Substitutions in a minibinder against a Cohaesibacter Tat pathway signal sequence domain protein

The target is a Tat pathway signal sequence domain protein from Cohaesibacter.

Target sequence: MPIRKSFLIGFSCLFPLLHASAQATEAAPNSDRVISVELNNAQALEGACRLSFLIRNDLGVPLETMGIEIVMLDKKGLAQDLMVLSTGALSEGKRRLRQFDLPDVDCDALSEILINDVSDCQAEGMTASSCLAALRPSSRTNIKLGL

Starting binder sequence: MPPDFKPMSEEELEKYRKLYGDKYDVDAYVNDDGDVLIFVYRNDDDDDDDPFIYIFRRRFNKQ

All structures here are computed, and every verdict on binding comes from a prediction of the interface, not a measurement.

The first design carries the substitutions P51T and F60L. Binder Pro51 has no steady contact, while Phe60 lies against target residues Ala79 to Leu82 and pairs its backbone with Gln80. With both applied, binding is predicted to strengthen, and this design becomes the parent, the basis for further changes. Leu60 keeps these contacts, Thr51 makes none, and binder Asn61 now meets target Gln80. A leucine apparently suffices at 60, though neither substitution can be credited alone.

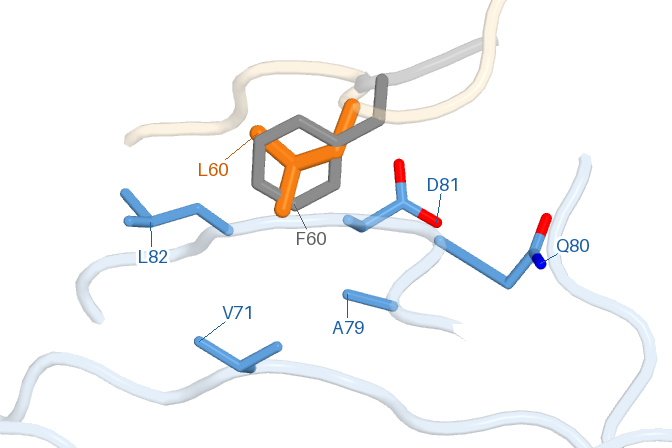
F60L beside target Ala79 to Leu82, with the old side chain gray, the new one orange and target residues blue. Throughout, dashed lines are the polar contacts of just the one model drawn; the text follows the consensus of the predictions, so the two can differ.

Y54M and R57K alter the binder's third strand. Tyr54 rests on target Val84 and Ser86, while Arg57 forms a salt bridge with target Asp81, touches Met83 and hydrogen bonds to the backbone of Pro103 and Asp104. In the model, this design holds the target less firmly than the parent. The pose shifts, Met54 keeps only its backbone pairing with Ser86, and Lys57 retains Asp81 and Met83 but loses the backbone bonds. Both the broad ring and arginine's branched hydrogen-bond donor may be missed.

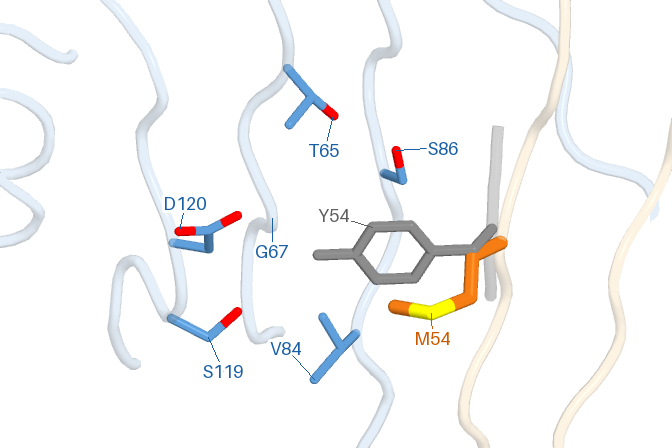
Y54M near target Val84 and Ser86.

The next design combines D48S, I53V and F56Y. Binder Asp48 has no steady partner, Ile53 touches target Phe100, and Phe56 covers target Leu82 and Val84. The combination is predicted to destabilize the complex. Ser48 stays free, Val53 touches Arg98 as well as Phe100, and Tyr56 keeps the same partners, so the contacts do not explain the loss.

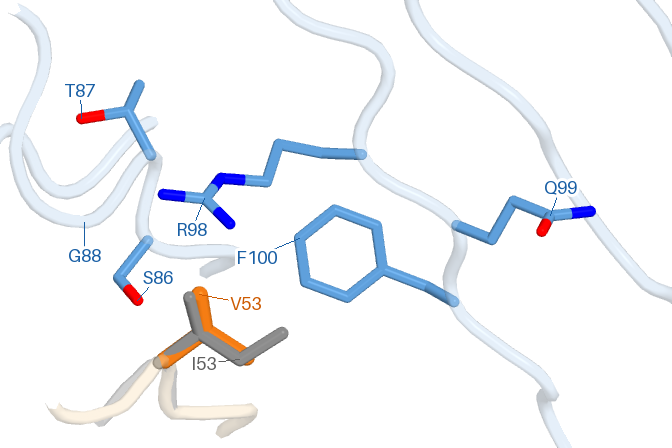
I53V near target Arg98 and Phe100.

V36T changes a residue of the binder's second strand that has no steady target contact. Predicted binding strength is higher than the parent's, and this design takes its place. Thr36 makes no contact either, so the effect is presumably indirect.

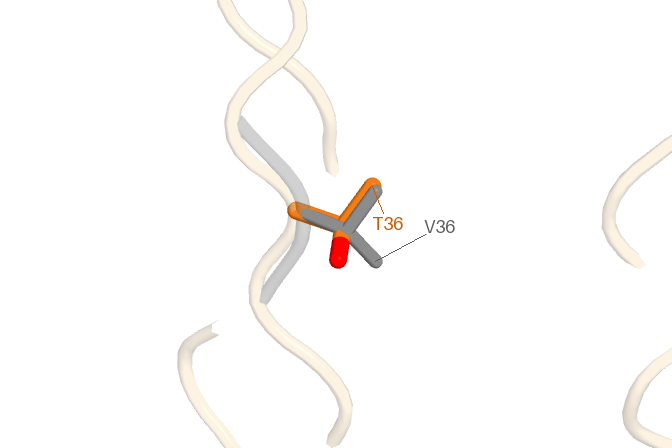
V36T, with no target residue close enough to be drawn.

K15R lies in the binder's helix, where Lys15 touches target Pro103 and forms a salt bridge with Asp104. Taken alone, this variant is expected to bind about as tightly as the parent, and it is not kept. Arg15 preserves the bridge but leaves Pro103, suggesting that either positive side chain serves.

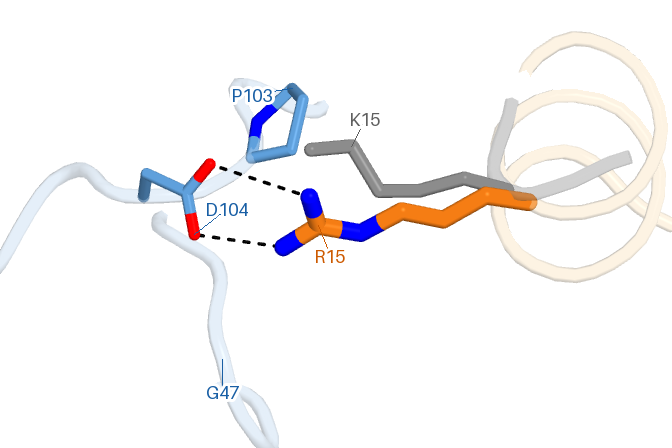
K15R near target Pro103 and Asp104.

F52L comes together with R57E. Binder Phe52 only grazes target Ser86 and Gly88, whereas Arg57 links target Asp81 to the loop around Pro103. When the pair is applied, predicted binding weakens greatly. No reliable pose emerges, so new contacts cannot be assigned. Glutamate would face the like charge of Asp81 and cannot donate arginine's hydrogen bonds, making R57E the likelier cause.

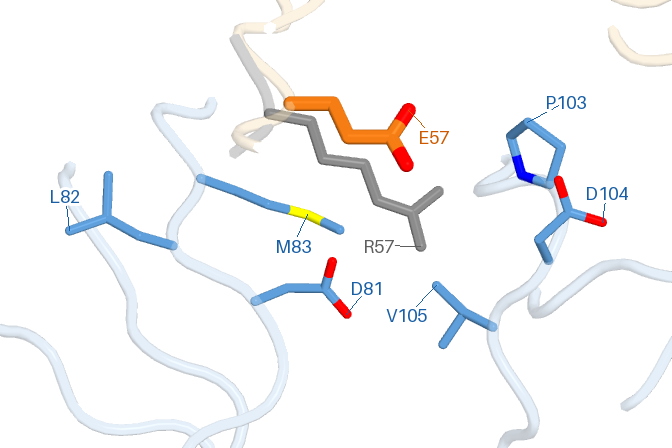
R57E laid onto the parent's pose, near target Asp81, Met83, Pro103 and Asp104.

D47Y replaces a binder loop aspartate that forms a salt bridge with target Arg96. The modelled binder holds the target about as firmly as before, and the parent stays. Tyr47 finds no steady partner. The bridge seems dispensable, as exposed ion pairs on flexible loops often are.

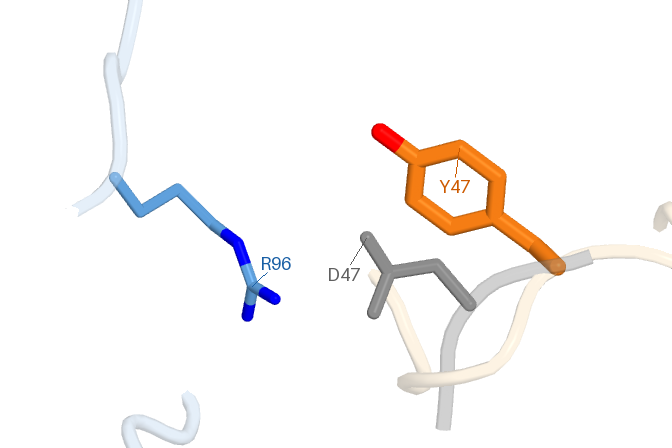
D47Y near target Arg96.

Another design joins K15R, V40T and I55M. Binder Lys15 meets target Pro103 and Asp104, Val40 has no steady contact, and Ile55 sits against target Leu85, Phe100 and Leu102. The set leaves the predicted stability of the complex about unchanged and is not adopted. Arg15 keeps its bridge, Thr40 makes no contact, and Met55 adds target Met83 to isoleucine's partners. This nonpolar patch appears to accept a longer, more flexible side chain.

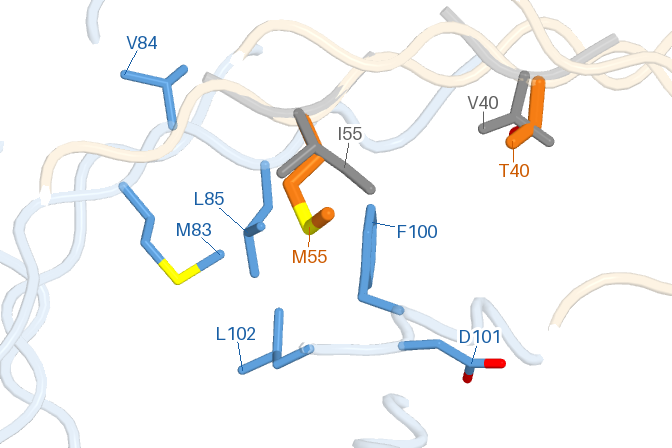
I55M and V40T, with target Met83, Leu85, Phe100 and Leu102.

D4G, S9P and D25T affect binder residues that have no lasting contact with the target. Computed binding strength is about level with the parent, which is retained. The new residues also stay clear of the target, and the bridge from binder Asp47 to target Arg96 disappears without evident cost.

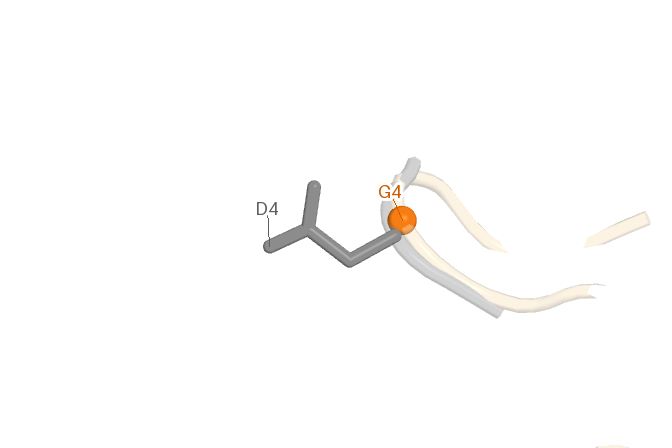
D4G, with no target residue near enough to be shown.

Y54T exchanges the binder ring that lies over target Val84 and Ser86. On its own, this variant is predicted to bind less tightly than the parent. Thr54 keeps the backbone bonds and adds a hydrogen bond to Ser86, but the packing is lost. Methionine also lost it, so this surface probably rewards a broad ring more than an extra polar bond.

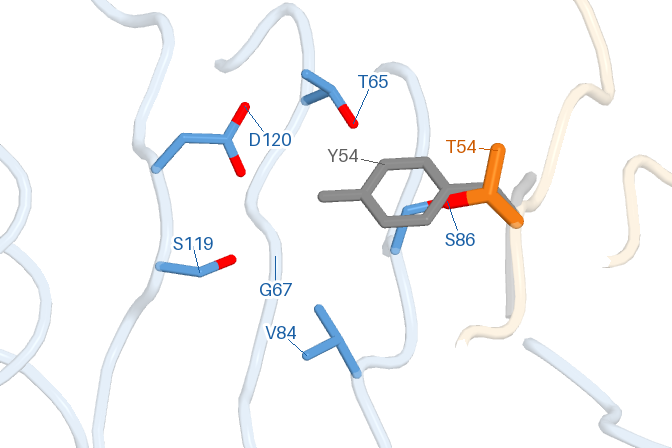
Y54T near target Val84 and Ser86.

Y20F removes the hydroxyl from a binder helix residue that leans on target Asp101 and hydrogen bonds to its backbone. With this substitution, the predicted interaction weakens. Phe20 loses the bond and only brushes Asp101, which suggests that the hydroxyl anchors the ring there.

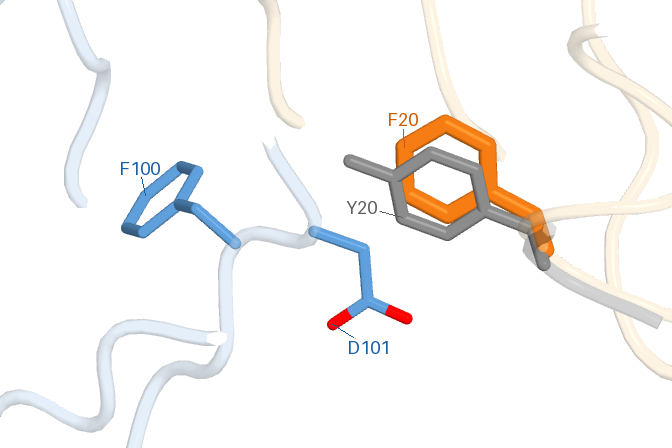
Y20F near target Phe100 and Asp101.

D50S changes a binder loop residue that has no steady contact in the parent. The variant is predicted to hold the target about equally well and is set aside. Ser50 makes only glancing contact with target Ala89 and Arg98, and binder Asp47 again lets go of target Arg96. This acidic loop seems tolerant of change.

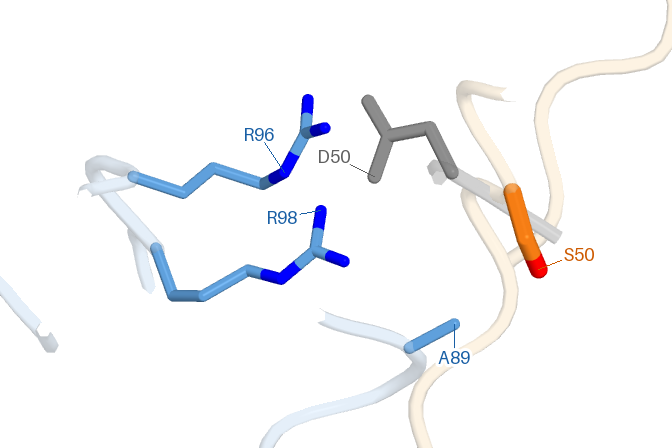
D50S near target Ala89, Arg96 and Arg98.

L19M, F56M and R58F are made together. Binder Leu19 nestles among target Ala48, Asp101 and Pro103, Phe56 covers target Leu82 and Val84, and Arg58 pairs its backbone with Leu82. The computed outcome is a much less stable complex. Met19 loses Ala48 and Met56 keeps only its backbone pairing, although Phe58 gains side-chain contact with Leu82. Binder Lys15 and Arg57 also lose their bonds to target Asp104. Poorer packing at 19 and 56 is a plausible cause, but the blame cannot be divided.

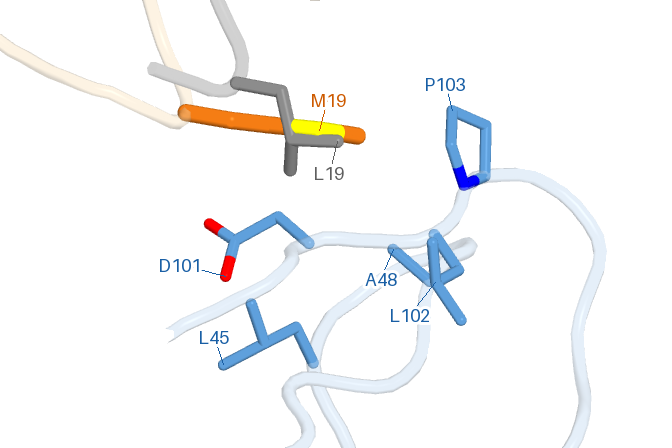
L19M near target Ala48, Asp101 and Pro103.

R58M and R59P replace neighboring binder arginines, the first paired by its backbone with target Leu82 and the second bridged to target Asp104. Predicted binding strength falls below the parent's. Met58 keeps the pairing and adds side-chain contact with Leu82, but Pro59 only skims target Asp81, and binder Arg57 loses its bond to Asp104. Removing positive charge near two target aspartates may be costly, and proline may also strain the strand.

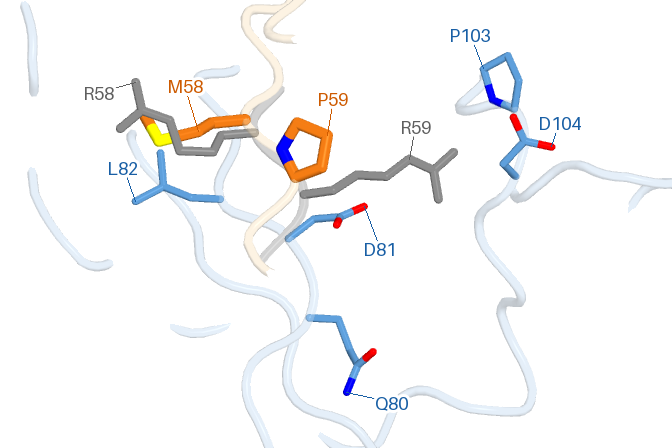
R58M and R59P near target Asp81, Leu82 and Asp104.

L19F is paired with I53S. Binder Leu19 touches target Ala48, Asp101 and Pro103, and Ile53 lies against target Arg98 and Phe100. This variant is expected to bind far less tightly than the parent. Phe19 keeps leucine's partners, but Ser53 leaves both of isoleucine's and only grazes target Ser86. Serine is probably too small and polar to cover Phe100. The larger Phe19 may also disturb the helix, since binder Lys15 loses its salt bridge and Tyr20 its packing.

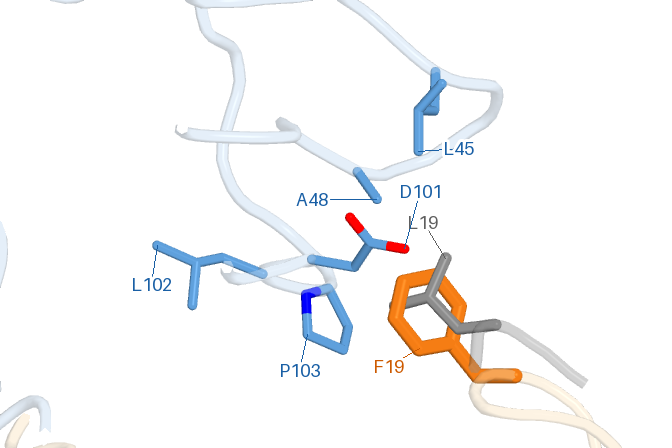
L19F near target Ala48, Asp101 and Pro103.

K15R and I55M are now combined with I38V. Binder Lys15 meets target Pro103 and Asp104, Ile38 has no steady contact, and Ile55 touches target Leu85, Phe100 and Leu102. With all three applied, binding is predicted to strengthen, and this design becomes the parent. Arg15 keeps the bridge, Val38 makes no contact, and Met55 touches only Phe100. Elsewhere, binder Leu19 gains a backbone bond to target Arg50, and binder Asp49 reaches target Ala89 and Ser91. K15R and I55M brought no gain alongside V40T, so Val38 may help the binder settle differently, but it is never tested alone.

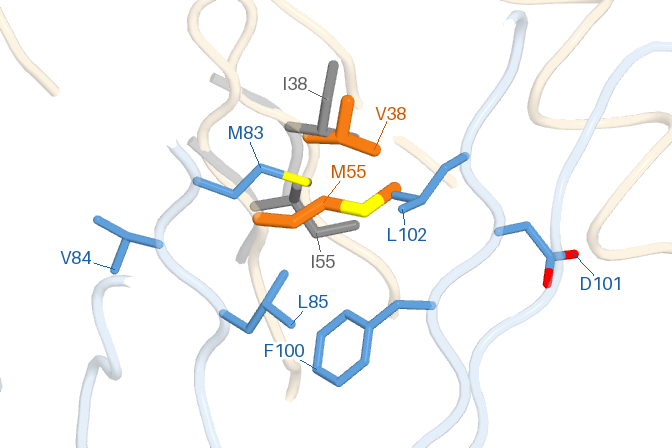
I55M and I38V, with target Met83, Leu85, Phe100 and Leu102.

The best design overall therefore carries K15R, V36T, I38V, P51T, I55M and F60L. Its modelled interface is confident, and it is predicted to bind far better than the starting binder.

Final binder sequence: MPPDFKPMSEEELERYRKLYGDKYDVDAYVNDDGDTLVFVYRNDDDDDDDTFIYMFRRRLNKQ

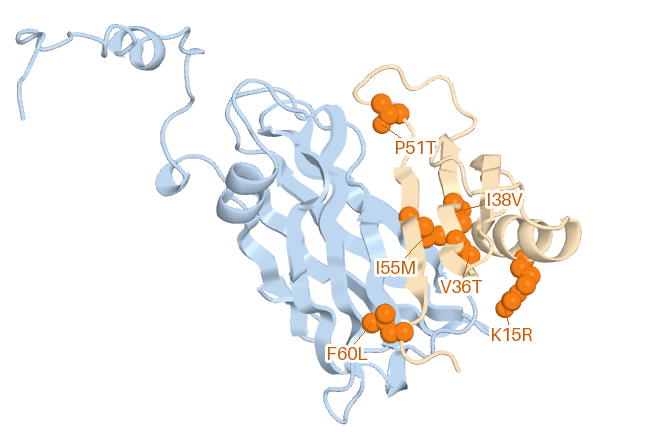
The final complex, with the target pale blue, the binder pale orange and side chains that differ from the start as orange spheres.

For this target, the predictions favor a binder strand and adjoining loop that pair through positions 54, 56, 58 and 60 with the backbone of target Ser86, Val84, Leu82 and Gln80. They favor tyrosine at 54 and, on the evidence of combined substitutions, phenylalanine at 56, isoleucine at 53 against target Phe100, and arginine at 57 between target Asp81 and Pro103. Nonpolar isoleucine or methionine suits 55, and leucine suits 60. In the binder's helix, they favor a positive charge at 15 for target Asp104, leucine at 19, and the hydroxyl of Tyr20 for the backbone of target Asp101.

The predictions disfavor losing the ring at 54 or the hydroxyl at 20, and designs with an acid at 57, serine at 53 or proline at 59 also fare poorly. The aspartates at binder positions 47 and 50 appear replaceable, while the second strand is worth varying even where it does not touch the target.